# Mutating a minibinder against UPF0102 protein SAMN05720606_117100

The target was UPF0102 protein SAMN05720606_117100, from Paenibacillaceae.

Target sequence: MVEQGSGQKPSGKLTRQQKGKIGEEEACRWLVNQGYSILQRNWRCRSGEVDIIAVREDLLIFVEVRSRSSNSGFGTPQESVDQRKMQQVRSTAGVYIQMSGEHTRQIRFDVIAVMMNHFGKIMSINHLENAF

Starting binder: SEEERERAELERALAELLRAAAKVRRTGRERPSPELIAELFDSYVRFQMAFYRVSERRLRRKIEGLSPEEAERVREASRRLRQRVTLAALSLQ

Computed backbone of the complex, before any changes:
């Protein structure tokens, strides 16, 4: 019998960075299914970063994506965004609005919480509109 | 009342936006600091959100009892007004 020695091989679990990427992709799919068009992903300026910028009709949203490991598959754990992050996202959104010039729409700031297991299976999505 | 709080928030947000804009103008030909620019954009966004709350409450009152077709016309007019206010606030930058 041949043994596989792999002391450093992945156990199949995702890193935090991998979970973040999967969560963002899932949030984008969720938004498209809800009728939004994705304008930007991971948009950056000197003020900070916005995970997703999307539009639906006369509504422009700036979305913070929170990816979490499932705590049992029920409910969303923590969806709040601290005050410093809120200010950063708002400032960054303002820069985007000024630079784009073409979108003088109603603005909303949302959170999308994506729960997954350690292997990346999506357990739930909670879209918190007007989160901040 | 909640309506009174919303109007008070709008007044504060407008004052904060105007104050931030004045700070930027006082830099003259120099570049405003990144912090001051962030303050301006943050205050602009907070003003726009406060304005939306007030206008949304007014819209709900206006459409109460209207036919669906009449309500849609009022909603469209409200969207146009919000867009004009947004453009005016952006012009302070």
């Amino acid at each position: 019998m041949v043994e596989q020695g792999s002391g450093q091989k992945p156990s199949g679990k995702l890193t935090r960075q991998q979970k973040g990427k999967i969560g963002e992709e899932e949030a984008c799919r969720w938004l498209v299914n809800q009728g939004y068009s994705i304008l930007q992903r991971n948009w950056r300026c000197r003020s900070g970063e916005v995970d997703i910028i999307a539009v639906r009709e006369d509504l422009l949203i700036f979305v913070e994506v929170r990816s979490r490991s499932s705590n049992s598959g029920f409910g969303t754990p923590q969806e709040s965004v601290d005050q410093r992050k809120m200010q950063q996202v708002r400032s960054t959104a303002g820069v985007y609005i000024q630079m784009s010039g073409e979108h003088t729409r109603q603005i909303r700031f949302d959170v999308i919480a994506v729960m997954m297991n350690h292997f990346g299976k999506i357990m739930s999505i909670n879209h918190l509109e007007n989160a901040f | 009342s909640e309506e009174e709080r919303e109007r008070a928030e709008l007044e504060r947000a407008l004052a904060e936006l105007l104050r931030a804009a004045a700070k930027v103008r006082r830099t003259g030909r120099e570049r405003p600091s990144p912090e001051l620019i962030a303050e301006l954009f943050d205050s602009y966004v907070r003003f726009q959100m406060a304005f939306y709350r007030v206008s949304e409450r007014r819209l709900r009152r206006k459409i109460e009892g209207l036919s669906p077709e009449e309500a849609e016309r009022v909603r469209e007019a409200s969207r146009r007004l919000r867009q004009r206010v947004t453009l005016a606030a952006l012009s302070l930058q």

All structures and outcomes here were computed, and none was measured experimentally.

## D42Q/L90N

The starting binder served as the baseline until a mutant surpassed it. Its D42, on helix 2, formed a salt bridge with target R90, while L90, on helix 3, grazed target I97 and Q98. With D42Q/L90N installed, the binder was predicted to be far inferior and had no reliable placement. Neutralizing the salt bridge's acid was one plausible cause.

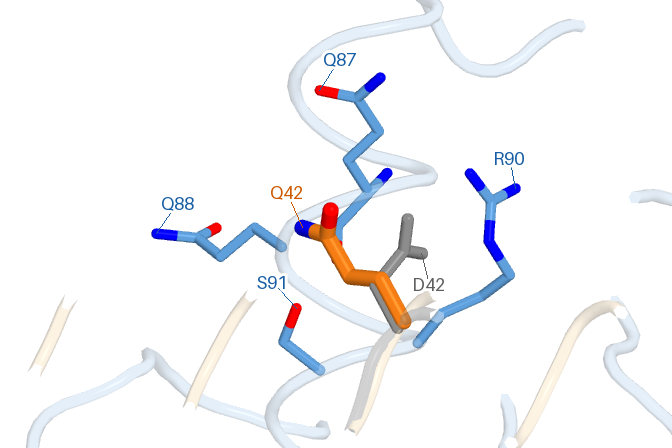
D42Q on the baseline pose, with the old side chain gray, the new one orange, and target Q87, Q88, R90 and S91 blue. The close-ups each come from a single predicted structure, whose polar contacts are dashed; the text follows the consensus of the predictions, so the two can differ.

## Y52S/R79H

Binder Y52, on helix 2, lay against target Q106 and hydrogen-bonded to it; R79, on helix 3, just reached target D58. The prediction was that Y52S/R79H greatly weakened binding. No dependable complex emerged, perhaps because serine kept a hydroxyl but lacked the ring's reach and surface.

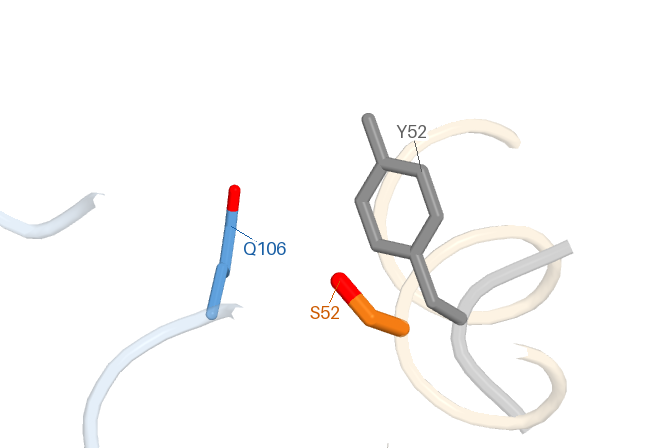
Y52S beside target Q106.

## A38S/V45F

On binder helix 2, A38 made a backbone hydrogen bond to target S91, and V45 rested on target R90 and F109. In complex with the target, A38S/V45F was predicted to bind less favorably than the baseline. S38 held no stable contact. F45 additionally reached target A93, G94, I97 and I107, but the binder shifted and D42 lost its salt bridge. The bulky ring may have displaced the helix.

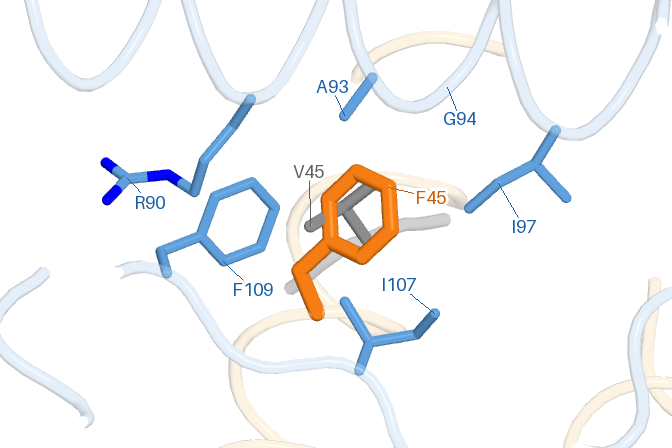
V45F among target R90, A93, G94, I97, I107 and F109.

## A38L/Q48F

This mutant replaced binder A38, bonded to target S91, and Q48, which leaned on target I107 from helix 2. As modelled, A38L/Q48F performed far worse than the baseline. Its position was uncertain, and either larger side chain could have crowded the interface.

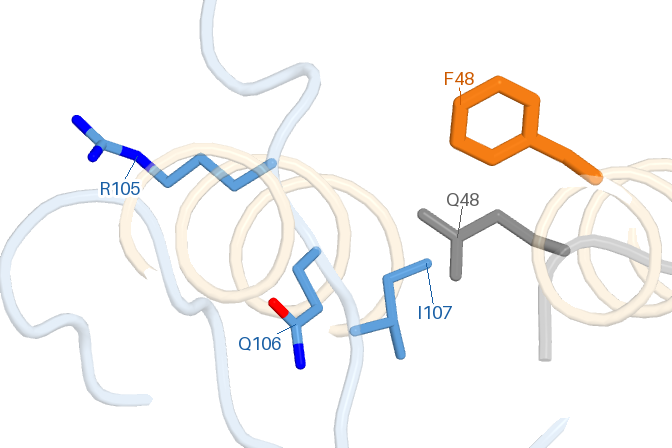
Q48F on the baseline pose, near target R105, Q106 and I107.

## Y52Q/R82N

Binder Y52 bonded to target Q106, which R82 brushed from helix 3. Carrying Y52Q/R82N, the design was expected to be a much poorer binder. It found no convincing pose. Glutamine could still form hydrogen bonds, but might have been a poor substitute for a flat aromatic face.

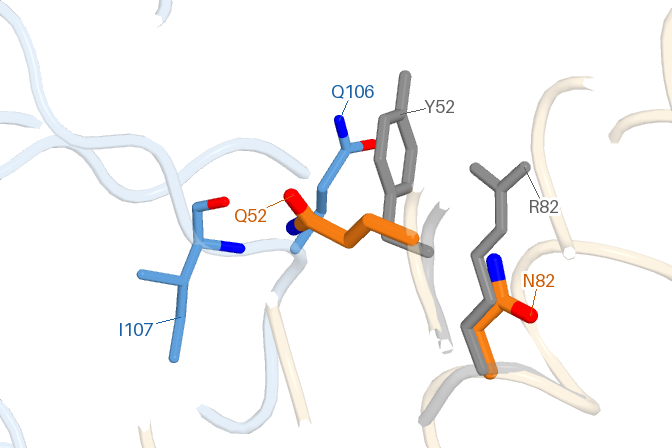
Y52Q/R82N on the baseline pose, near target Q106 and I107.

## F41W/Y52H

Binder F41, on helix 2, covered target S91, G94, V95 and Q98, while Y52 engaged target Q106. The prediction was that F41W/Y52H weakened binding. W41 kept the same neighbors, and H52 still touched Q106 but without the hydrogen bond. That lost bond was a likely cost, though tryptophan's bulk could also have mattered.

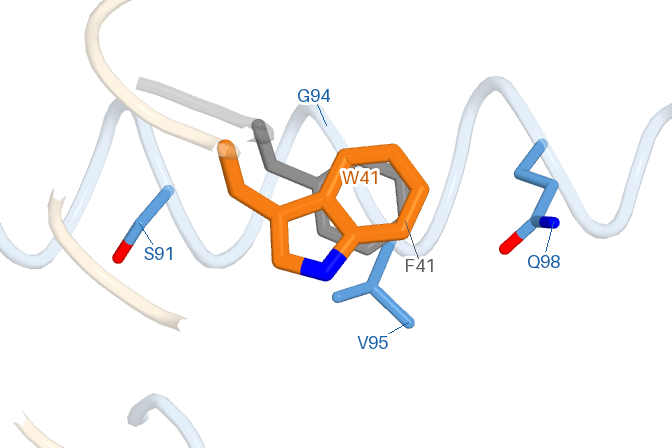
F41W against target S91, G94, V95 and Q98.

## Q48K/Y52T

Binder Q48 and Y52, one helical turn apart, contacted target I107 and Q106, respectively. In the modelled complex, Q48K/Y52T was expected to bind far less favorably than the baseline. It could not be placed reliably. Lysine may have been repelled by target R105, and threonine offered little of tyrosine's surface.

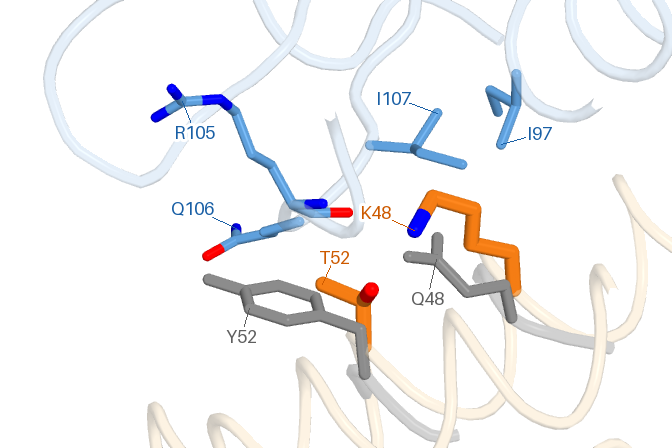
Q48K/Y52T on the baseline pose, near target I97, R105, Q106 and I107.

## R79A/L90R

On binder helix 3, R79 lightly touched target D58, and L90 skimmed target I97 and Q98. R79A/L90R was predicted to perform much worse than the baseline. No trustworthy pose resulted, and such faint original contacts did not explain so large a drop.

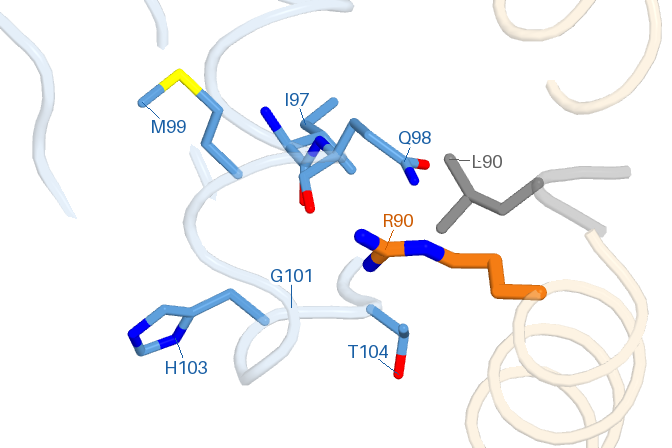
L90R on the baseline pose, near target I97, Q98 and H103.

## L87E/Q93L

Binder L87, on helix 3, had no consistent target partner, and Q93, in the terminal loop, grazed target Q98. With L87E/Q93L installed, the binder was predicted to be superior, and it became the baseline.

Neither new residue held a steady contact, so the cause was unclear, but the pose shifted. Binder F41 exchanged target S91 and V95 for I97, and binder A38 lost its hydrogen bond. Meanwhile, binder Y44 met target I107, and Q48 gained a backbone hydrogen bond to target Q106.

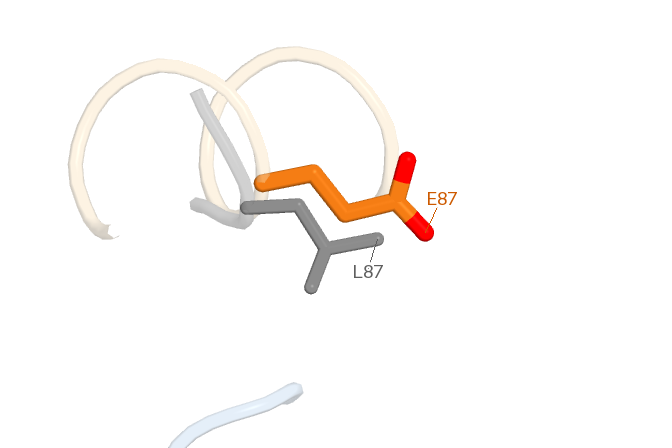
L87E, with the old binder laid onto the new pose and no target residue close enough to draw.

## D42G/Y44A

On helix 2 of the new baseline, D42 hydrogen-bonded to target Q87, and Y44 lay across target I97 and I107. D42G/Y44A was predicted to weaken binding sharply. The pose was unresolved. Both mutations removed contacting groups, and flexible glycine may also have loosened the helix.

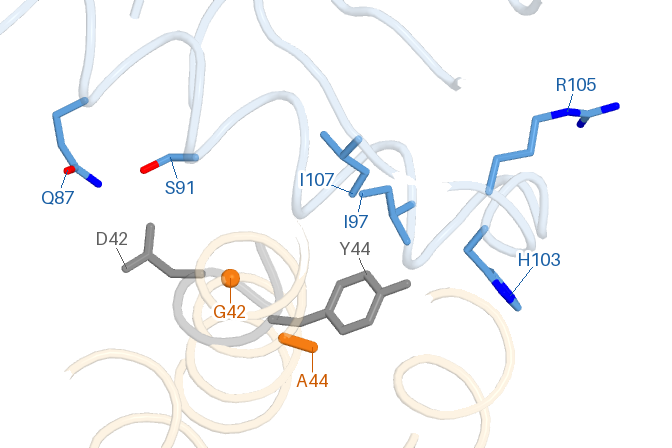
D42G/Y44A on the baseline pose, near target Q87, S91, I97 and I107.

## D42A/F51Q

Binder D42 bonded to target Q87, while F51, also on helix 2, scarcely reached target Q106. In simulations, D42A/F51Q was computed to bind much less favorably than the baseline. It adopted a different pose in which neither new residue kept a partner, possibly because alanine could not supply the polar contact.

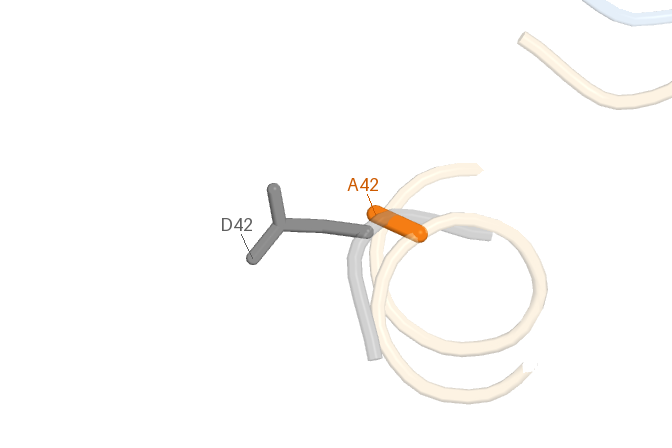
D42A, with the old binder laid onto the new pose and no target residue close enough to draw.

## R46Y/T86D

Binder R46, on helix 2, brushed target Q87 and R90; T86, on helix 3, sat against target T104 and R105. The computed performance of R46Y/T86D fell far below the baseline's. No clear arrangement emerged. Partly burying an aspartate could have been costly, as could fitting in a rigid ring.

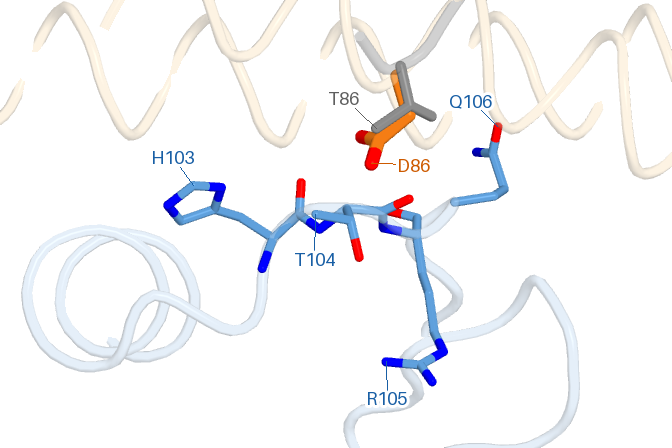
T86D on the baseline pose, near target H103, T104, R105 and Q106.

## Q48N/L90A

Binder Q48 hydrogen-bonded to target Q106 and pressed against it and I107, while binder L90 rested on target H103. With Q48N/L90A, the design was expected to be a better binder, and both mutations were carried forward.

N48 kept those contacts and added hydrogen bonds to the backbone of target R105 and I107. Being one carbon shorter probably positioned its amide to pair with that backbone. Smaller A90 may also have helped by making room, since it now only grazed target H103, which binder Y44 and L93 reached. Y44 gave up target I97 and I107.

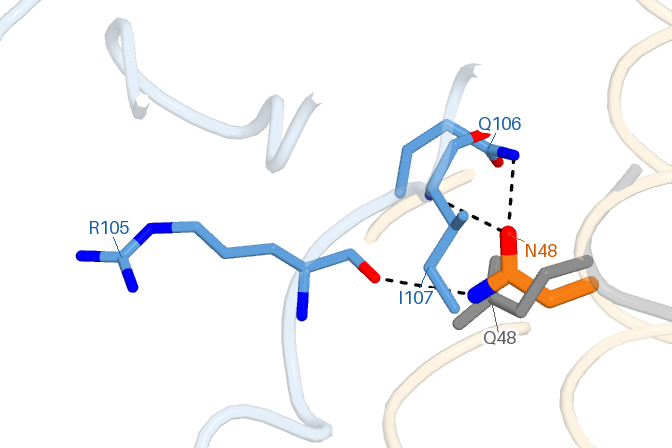
Q48N beside target R105, Q106 and I107.

## D42E/T86L

Binder D42 by now only skimmed target S91, and T86 still lay on target T104 and R105. The prediction was that D42E/T86L strengthened binding, so this mutant became the baseline.

E42 hydrogen-bonded to target Q87 and S91 and lay along R90, plausibly thanks to glutamate's extra reach. L86 brought a nonpolar surface against target Q106. Elsewhere, binder F41 gained target H103, Y44 regained target I97, and R53 bonded to the backbone of target N130, although V45 lost target F109. Neither mutation could be credited alone.

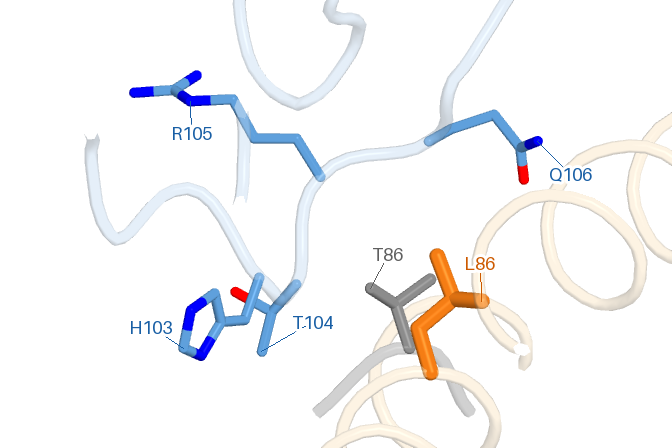
T86L beside target H103, T104, R105 and Q106.

## V45T/R82N

Binder V45 nestled among target R90, A93 and I107. Binder R82 formed a salt bridge with target D58 and leaned on Q106. In the simulated complex, V45T/R82N was predicted to bind far less favorably than the baseline. T45 retained only target I107, and N82 hydrogen-bonded to target Q106 but lost the salt bridge. A hydroxyl in a nonpolar niche and the missing charge were both plausible costs.

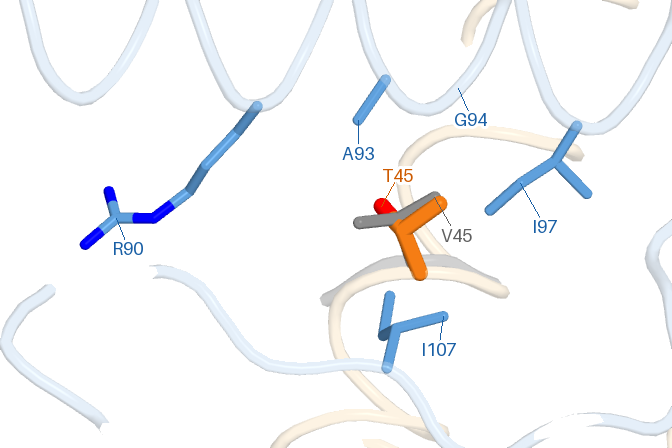
V45T among target R90, A93, G94, I97 and I107.

## R53E/R82F

Binder R53, on helix 2, hydrogen-bonded to the backbone of target N130 and F132, while R82 paired with target D58. As modelled, R53E/R82F performed far worse than the baseline. It lacked a credible pose, perhaps because glutamate could not donate arginine's hydrogen bonds and phenylalanine could not form a salt bridge.

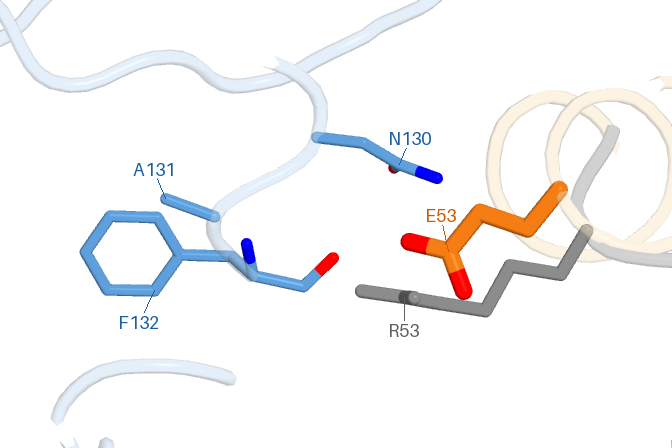
R53E on the baseline pose, near target N130, A131 and F132.

## F41N/V45L

Binder F41 spanned target G94, I97, Q98 and H103, and V45 met target R90, A93 and I107. With F41N/V45L installed, the binder was predicted to be far inferior. N41 hydrogen-bonded to target Q98 but packed only against G94, while L45 contacted target G94, I97 and I107. Losing the ring while enlarging its neighbor probably spoiled the fit between the helices.

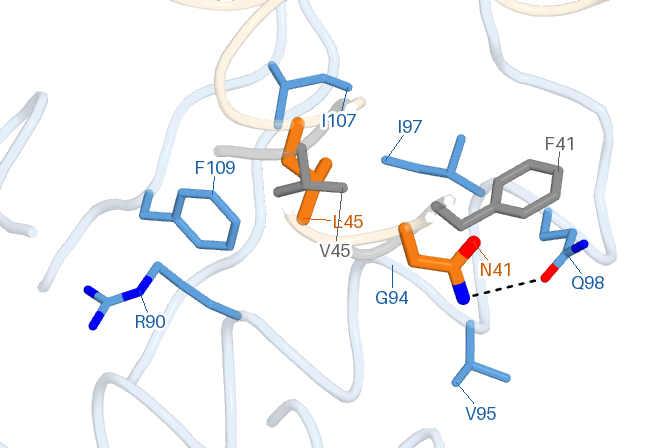
F41N/V45L near target R90, G94, I97, Q98 and I107.

## F41N/Y52S

This mutant replaced two binder rings: F41, over target G94 and its neighbors, and Y52, against target Q106, R108 and N130. F41N/Y52S was expected to weaken binding. N41 touched target G94 and bonded to Q98, while S52 retained only target Q106. Reduced packing likely outweighed a new salt bridge between binder R79 and target D58, although a pose survived without either ring.

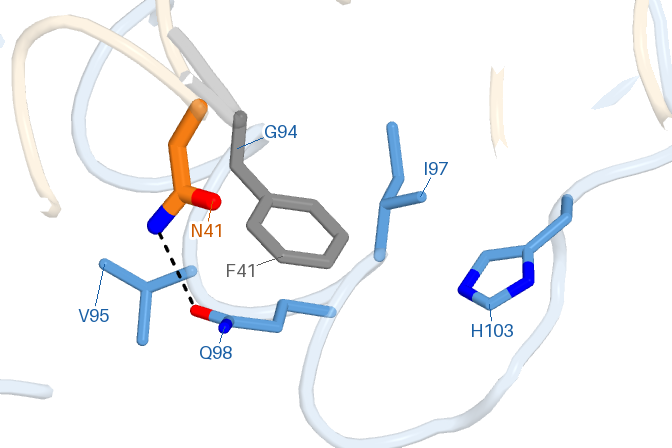
F41N near target G94, V95, I97, Q98 and H103.

## I37F/N48E

On binder helix 2, I37 just reached target Q98, and N48 hydrogen-bonded to target R105, Q106 and I107. In simulations, I37F/N48E was predicted to bind far less favorably than the baseline. Its placement was uncertain. Glutamate, longer and lacking an amide donor, probably could not reproduce asparagine's bonds, though F37 may have contributed.

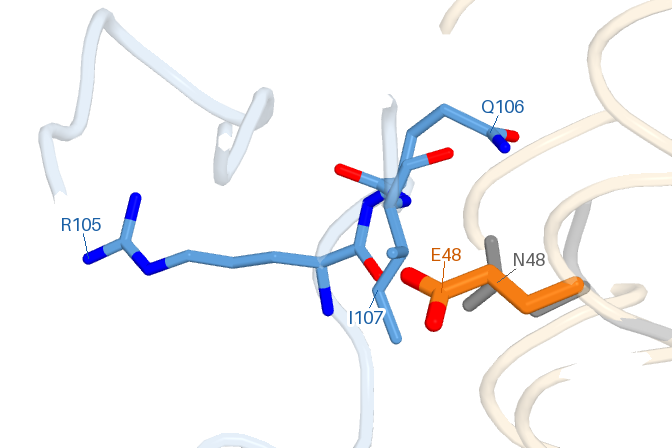
N48E on the baseline pose, near target R105, Q106 and I107.

## The final design and what the target favored

The best design carried D42E/Q48N/T86L/L87E/L90A/Q93L. It had a confidently modelled interface and was predicted to bind far better than the starting binder.

Final binder: SEEERERAELERALAELLRAAAKVRRTGRERPSPELIAELFESYVRFNMAFYRVSERRLRRKIEGLSPEEAERVREASRRLRQRVLEAAASLL

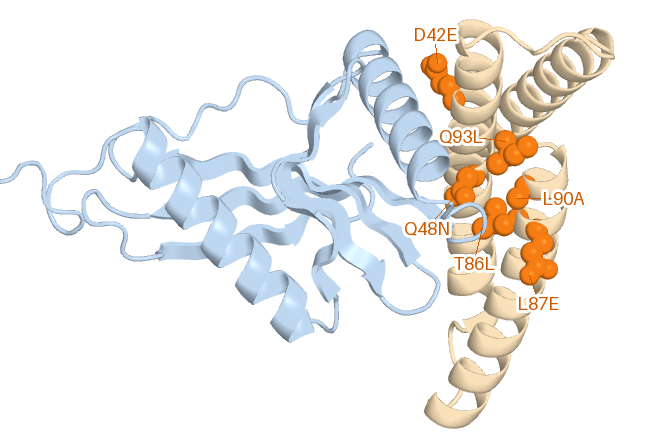
The final complex, with the target pale blue, the binder pale orange, and side chains differing from the start as orange spheres.

Because mutations came in pairs, preferences at single positions remained inferences. Binder helix 2 carried most of the interface. Against the target helix, the predictions favored aromatic rings at binder positions 41 and 44, a long acidic side chain at 42, and a compact, nonpolar valine at 45. Along the target strand and nearby loop, they favored a short amide at binder position 48, tyrosine at 52 and arginine at 53.

On binder helix 3, they favored arginine at 82 opposite target D58, leucine at 86 against target Q106, and alanine at 90 beside target H103. They disfavored mutants that removed the interface rings, neutralized binder position 42 or 82, made 45 larger or polar, put bulk or charge at 48, or placed a polar side chain at 90.